Fitting a minibinder to Cas2

How can a small helical protein grip a β-sheet whose exposed hydrophobic side chains are bordered by charged and polar ones? It must cover the greasy surface while leaving the polar groups access to partners or water. That is the problem posed by the CRISPR-associated endoribonuclease Cas2 from Desulfovibrionaceae, the target of this 63-residue minibinder. Every structure and binding change here is a computational model's prediction, not an observation.

Target: MFMSKITRHLIAYDISCDKERYKVSKILEGFGFRVQESVFECDLTTQLKGRLIAKLEHLQIETGFVSIYPLGSHKPKDIGNAPPRINENYSFVI

Starting binder: LSEGMRRLLEIAEEHPEVAAPVLLIVLKREGVPGAEEYVKKLVRLARENPEAYKEYMRELRRQ

Folding the sequences together gives this model.
Amino acid sequence: MFMSKITRHLIAYDISCDKERYKVSKILEGFGFRVQESVFECDLTTQLKGRLIAKLEHLQIETGFVSIYPLGSHKPKDIGNAPPRINENYSFVI
Amino acid sequence: LSEGMRRLLEIAEEHPEVAAPVLLIVLKREGVPGAEEYVKKLVRLARENPEAYKEYMRELRRQ
């Protein structure tokens, strides 16, 4: 009856501590494929996305952030100390 | 042009709303000077002239 919708996501991180960055990359390898050194492409259902977020939040990242961008129109999810988004403010700043 | 960067630019052509913040993260990690200004210009181009933006993204992939 209900089909789990798979949505493609880009997941990017900027983490300065090597240990924290390695742990994040290892979690992401379990959910998708690396596109670039700090970017993964993951096809996620709602349940898989929840599991990914829980694993990333458990890491308690202190030296950066992970941002999860659904392709399409969904709002991104940030984990860690993400800076203000350019897209949200660029009508005045850019 | 690496395979990873080419893939990111393909995504950026179709999803400019994702491309700006992700490209900024990538460029900052690579130490590219002026990354914020460059990304602001890309965002402005995508908003003001989507066709020129898409052609620019395609041209970047050819290099």
């Amino acid at each position: 009856m209900f089909m789990s919708k798979i949505t493609r996501h880009l997941i990017a991180y900027d983490i300065s501590c090597d240990k924290e960055r390695y742990k994040v990359s290892k979690i992401l390898e379990g959910f998708g494929f690396r596109v670039q050194e700090s970017v993964f492409e993951c096809d996620l259902t709602t349940q898989l996305k929840g599991r990914l977020i829980a694993k990333l939040e458990h890491l308690q990242i202190e030296t950066g952030f992970v941002s999860i961008y659904p392709l399409g129109s969904h709002k991104p999810k940030d984990i860690g100390n993400a800076p203000p988004r350019i897209n949200e403010n660029y009508s005045f700043v850019i | 042009l690496s395979e990873g960067m080419r893939r990111l630019l393909e995504i950026a052509e179709e999803h400019p709303e994702v491309a700006a913040p992700v490209l900024l993260i990538v460029l900052k990690r690579e130490g590219v000077p002026g990354a914020e200004e460059y990304v602001k210009k890309l965002v402005r181009l995508a908003r003001e002239n989507p066709e020129a933006y898409k052609e620019y993204m395609r041209e970047l992939r050819r290099q």

Each step mutates the parent, the best binder so far.

What does Glu30Ala do in the binder's second helix? Prediction: binding strengthens, and the variant becomes the parent. Glu30 only grazes target Gln36, and alanine has no lasting contact. Perhaps the carboxylate costs more to hold near the interface than it repays.

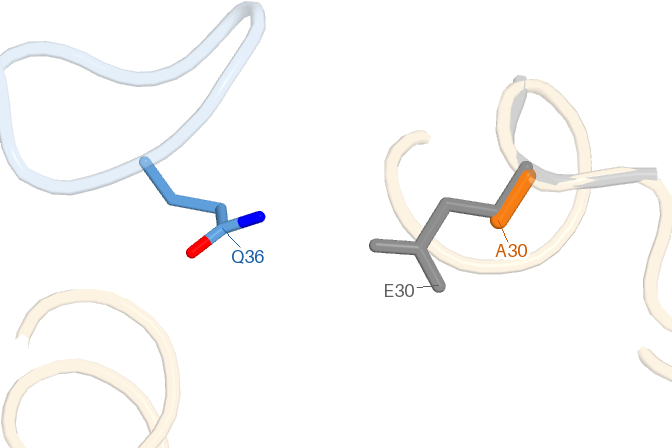
Glu30Ala near target Gln36, with the old side chain gray, the new one orange and target residues blue. In every panel, a dashed line is a polar contact in that particular model; only those that persist from model to model count as bonds in the text.

How does Val18Ile/Pro21Ala/Ile25Gln fare along the same helix? Prediction: it is expected to be a much weaker binder. Position 18 still meets target Tyr69 and Leu71, and position 21 keeps Tyr69. Gln25 retains target Phe65 and hydrogen-bonds to the backbone of target Tyr13, but both it and binder Val22 lose target Ala12. A polar amide may suit this hydrophobic patch poorly, though its effect is not isolated.

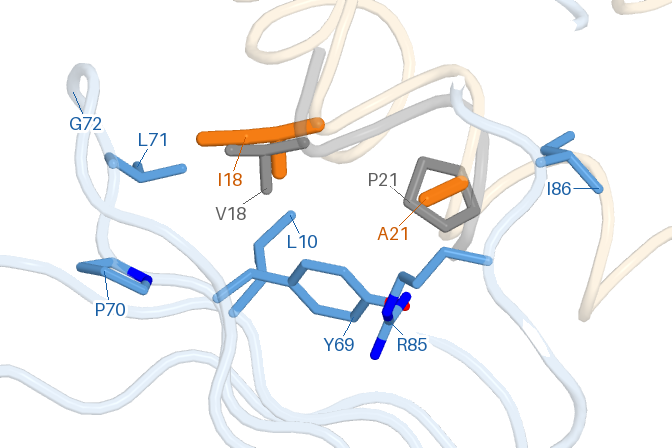
Val18Ile and Pro21Ala near target Leu10, Tyr69 and Leu71.

What about Leu24Glu/Arg29Ala/Lys40Phe? Prediction: it underperforms in silico. In the parent, Arg29 lies near target Arg21 but forms salt bridges with target Asp14 and Glu37, plus hydrogen bonds to Ser38 and the Ile15 backbone. Alanine loses them all. Glu24 only brushes target Ile86, which leucine rests against, while Phe40 keeps lysine's contact with target Tyr90 and adds Ile86. The binder shifts: its Leu8 gains target Leu10, Val35 and Gln36, but its Val22 leaves target Ala12, Val39 and Tyr69. The new packing apparently cannot repay the losses.

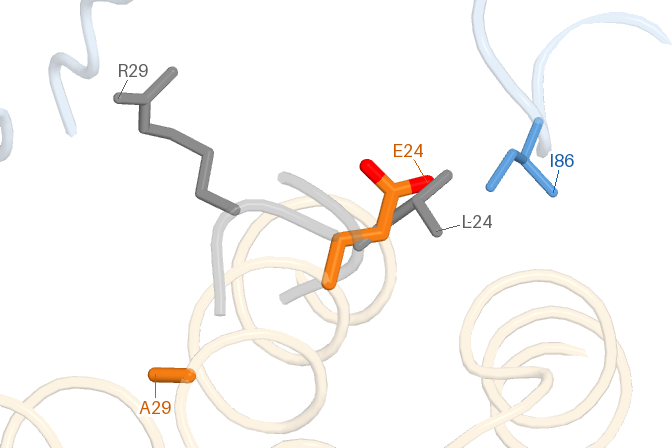
Arg29Ala and Leu24Glu with target Ile86, the old binder laid onto the new pose.

Where does Gly4Ser/Val43Arg lead? Prediction: affinity is lower. Serine, like glycine, just skims target Val35 and Gln36. In the third helix, Arg43 forms a salt bridge with target Glu88, where valine has no regular partner. An exposed ion pair may be worth little, or serine may be unwelcome.

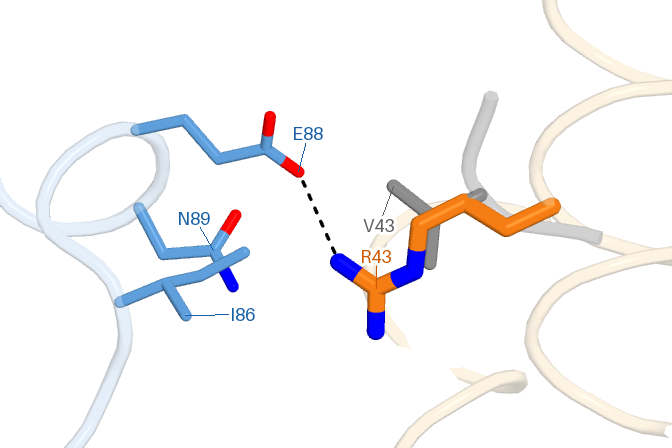
Val43Arg near target Ile86, Glu88 and Asn89.

Does Lys40Glu/Leu45Ile change anything? Prediction: affinity is essentially unchanged, and the parent stays. Glu40 gives up lysine's contact with target Tyr90, and neither residue at position 45 engages the target. That Tyr90 contact seems dispensable.

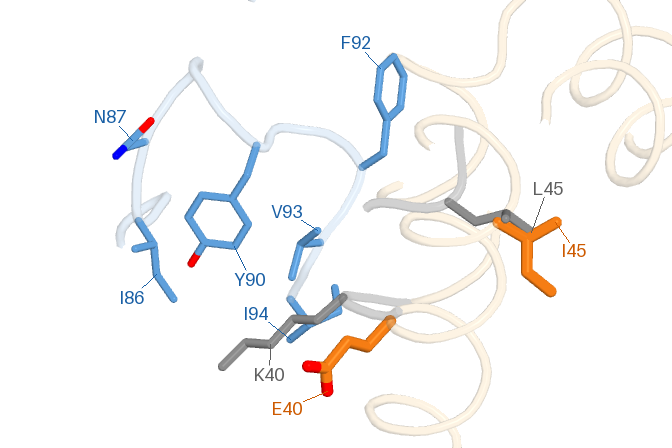
Lys40Glu and Leu45Ile, with target Ile86, Tyr90 and Ile94.

What follows from Glu17Tyr/Leu45Phe? Prediction: binding weakens sharply. Glu17 lightly touches target Gly72, whereas tyrosine lies against target Tyr90 and Ser91. Position 45 still has no stable target contact. The contacts do not explain the drop, though either ring might disturb the binder's own packing.

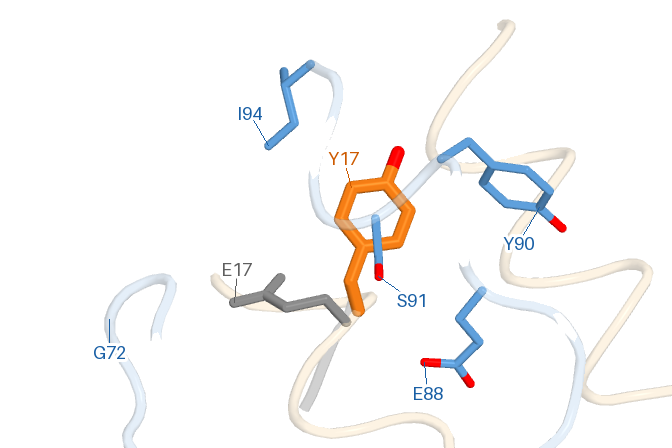
Glu17Tyr near target Gly72, Tyr90 and Ser91.

How does the binder's N-terminal region take Ser2Arg/Gly4Leu/Ile11Val? Prediction: it underperforms badly in silico, with no reliable placement on the target. In the parent, Ser2 grazes target Gln36, Gly4 skims Val35 and Gln36, and Ile11 covers target Leu10 and Leu71. Added bulk at the first two positions or shorter reach at the third could be responsible.

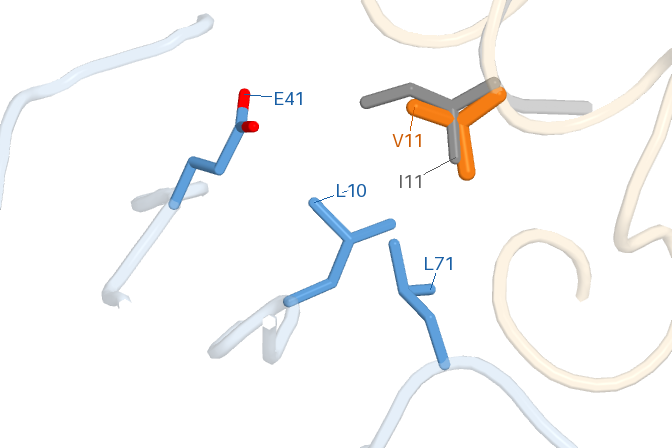
Ile11Val with target Leu10, Glu41 and Leu71, the variant laid onto the parent's pose.

And Glu55Ala, in the fourth helix? Prediction: affinity stays about level, and the parent is retained. Neither side chain holds on to the target, so this charge appears to matter little.

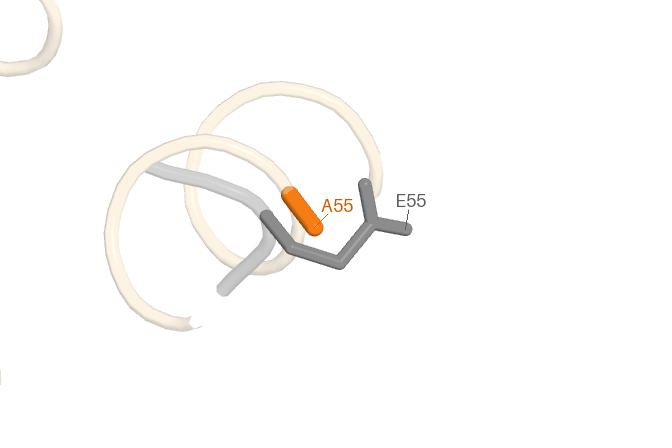
Glu55Ala, with no target residue close enough to draw.

What comes of Leu1Met/Ala20Gly/Arg44Glu? Prediction: it outperforms in silico and becomes the parent. Positions 1 and 20 have no persistent target contact before or after, and Glu44 drops arginine's faint touch on target Ser91. The contacts leave the gain unexplained, and no single mutation can take the credit.

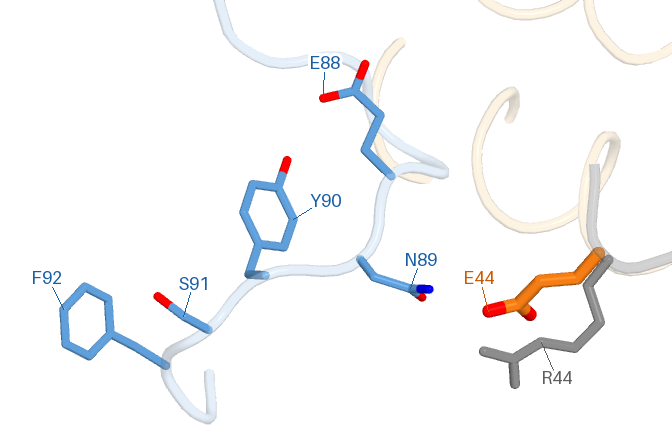
Arg44Glu near target Glu88, Tyr90 and Ser91.

What does Gly4Leu do alone? Prediction: affinity is far lower, and the binding arrangement becomes uncertain. Glycine's light contact with target Val35 and Gln36 probably reflects a close approach with no room for a large side chain. This mutation could therefore account for the Ser2Arg/Gly4Leu/Ile11Val result by itself.

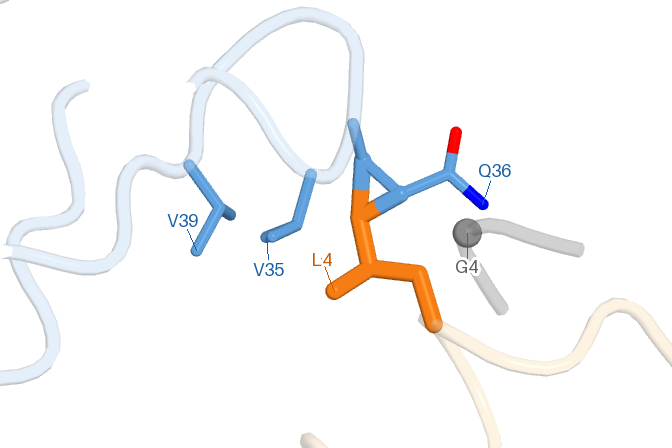
Gly4Leu beside target Val35, Gln36 and Val39.

How about Gly4Asp/Ile25Phe? Prediction: it is expected to be a far weaker binder, with no dependable docking. Aspartate puts bulk and charge where glycine approaches target Val35 and Gln36. Phenylalanine replaces an isoleucine fitted against target Ala12 and Phe65. Either could crowd the interface.

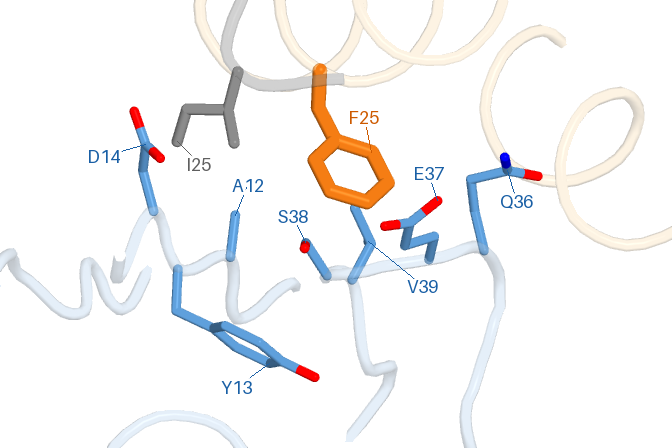
Ile25Phe near target Ala12, Asp14 and Val39, the variant laid onto the parent's pose.

What is the effect of Met5Lys/Ile11Lys/Val18Trp? Prediction: binding weakens greatly, and the model cannot place the binder confidently. The parent's Met5 hydrogen-bonds through its backbone to target Gln36, while Ile11 and Val18 both cover target Leu10 and Leu71. Burying a lysine or squeezing in a tryptophan there is plausibly costly.

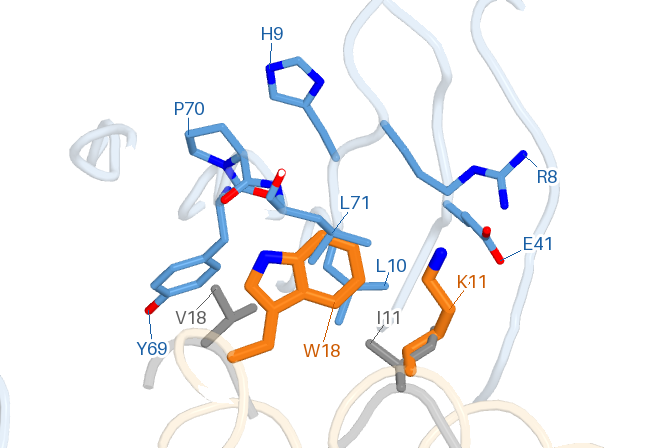
Val18Trp and Ile11Lys near target Leu10, Tyr69 and Leu71, the variant laid onto the parent's pose.

Where does Met5Asn/His15Ile leave the design? Prediction: affinity falls steeply, and the complex is poorly defined. Met5's bond to target Gln36 uses the backbone, but asparagine may destabilize the helix presenting it. His15 leans on target Leu71 from a loop, whose shape might not suit β-branched isoleucine.

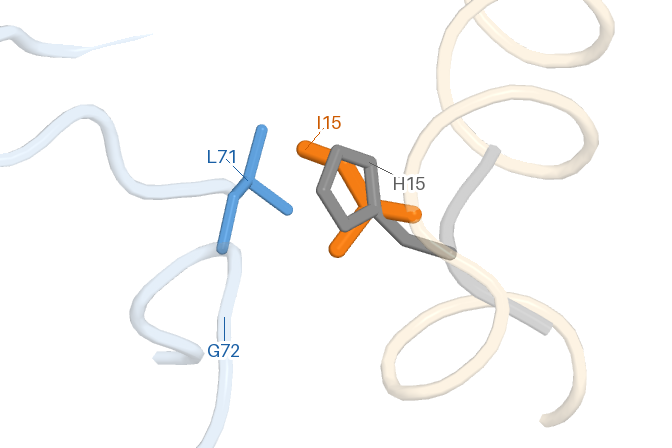
His15Ile near target Leu71 and Gly72, the variant laid onto the parent's pose.

What happens with Val22Ile/Val26Phe? Prediction: it is expected to bind much more weakly, without a trustworthy binding mode. Val22 nestles among target Leu10, Ala12, Val39 and Tyr69, and Val26 meets target Gln36. Both replacements are hydrophobic but larger, suggesting that space is limited at one or both sites.

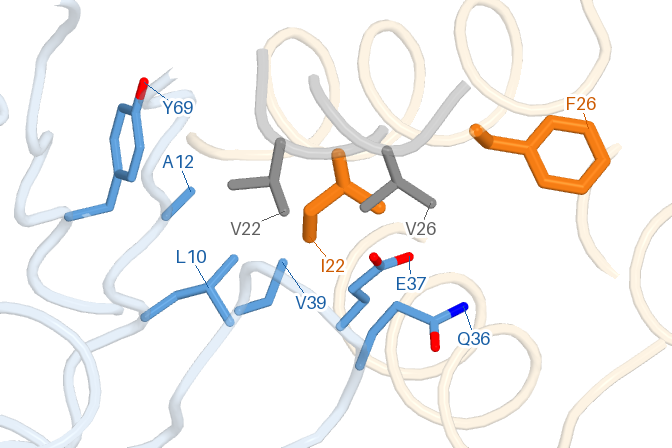
Val22Ile and Val26Phe near target Leu10, Ala12, Gln36, Val39 and Tyr69.

What does Ala12Val/Tyr38Phe bring? Prediction: it is expected to be a stronger binder, and it becomes the parent. Neither binder position has a steady target contact, before or after. Elsewhere, binder Glu17 gains target Phe92 and binder Val18 loses target Leu10. The more hydrophobic pair may adjust how the helices sit together, but the contacts do not establish this.

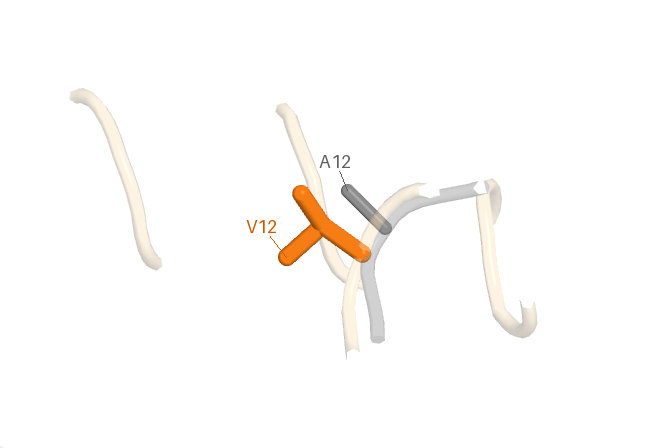
Ala12Val, with no target residue near enough to show.

How does His15Phe/Pro16Ile compare? Prediction: it underperforms by a wide margin in silico, and its position on the target is doubtful. In the parent, His15 touches target Leu71 and Pro16 touches target Ile94. Both replacements could make hydrophobic contacts, but may distort the turn into the second helix, where proline restrains the backbone.

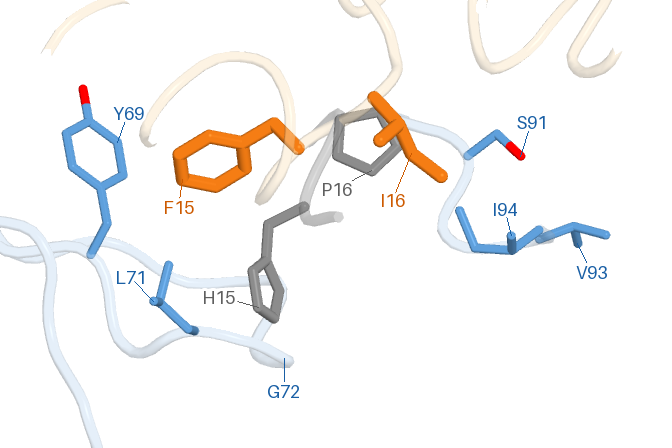
His15Phe and Pro16Ile near target Leu71 and Ile94, the variant laid onto the parent's pose.

What of Ser2Thr/Arg7Val/Val22Phe? Prediction: affinity is much lower, with no convincing complex. Ser2 only brushes target Gln36. Arg7, although close to target Arg8, rests on target Val35 and forms a salt bridge with Glu41 that valine cannot make. Phenylalanine may also overfill Val22's niche among target Leu10, Ala12, Val39 and Tyr69.

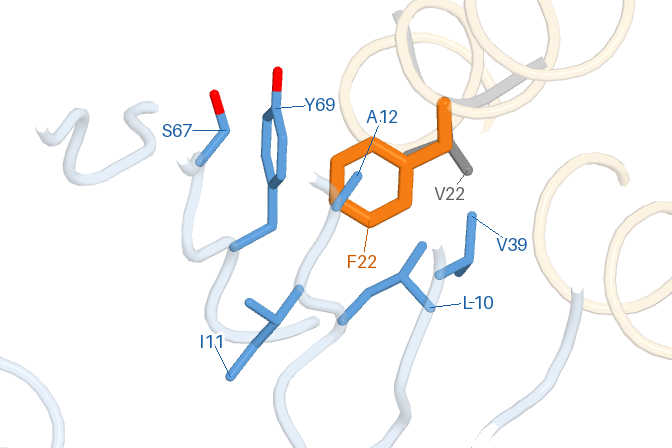
Val22Phe among target Leu10, Ala12, Val39 and Tyr69.

The best design overall carries Leu1Met/Ala12Val/Ala20Gly/Glu30Ala/Tyr38Phe/Arg44Glu. It has a confidently modelled interface and is predicted to bind far more strongly than the starting binder.

Final binder: MSEGMRRLLEIVEEHPEVAGPVLLIVLKRAGVPGAEEFVKKLVELARENPEAYKEYMRELRRQ

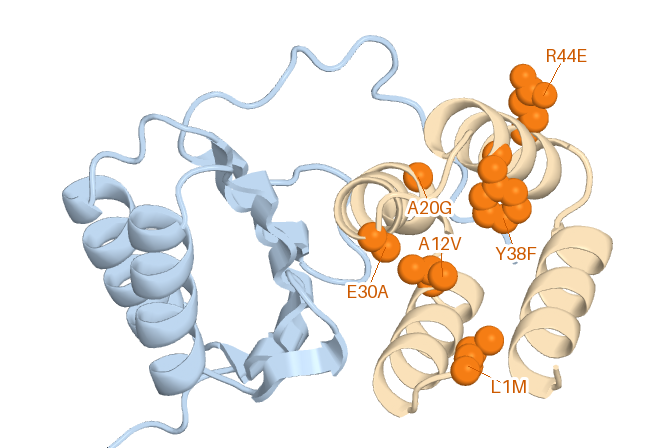
The final complex, with the target pale blue, the binder pale orange and side chains that differ from the start as orange spheres.

So what does this target want? The predictions favor compact hydrophobic side chains on its sheet: binder Val22 amid target Leu10, Ala12, Val39 and Tyr69, supported by binder Leu8, Ile11, Val18, Pro21, Ile25 and Val26. They favor glycine at binder position 4, next to Met5's backbone bond to target Gln36, and keeping binder His15, Pro16 and Glu17 against target Leu71, Ile94 and Gly72, respectively. Binder Arg7 supplies a positive partner for target Glu41. The case for binder Arg29 is less certain, since its earlier salt bridges are absent from the final model while target Arg21 remains close.

The predictions argue against bulk at position 4 and, less directly because those mutations come in groups, against aromatic rings or polar groups in the central hydrophobic patch. Extra contacts alone do not ensure higher predicted affinity: every gain here comes from mutating positions that touch the target lightly or not at all.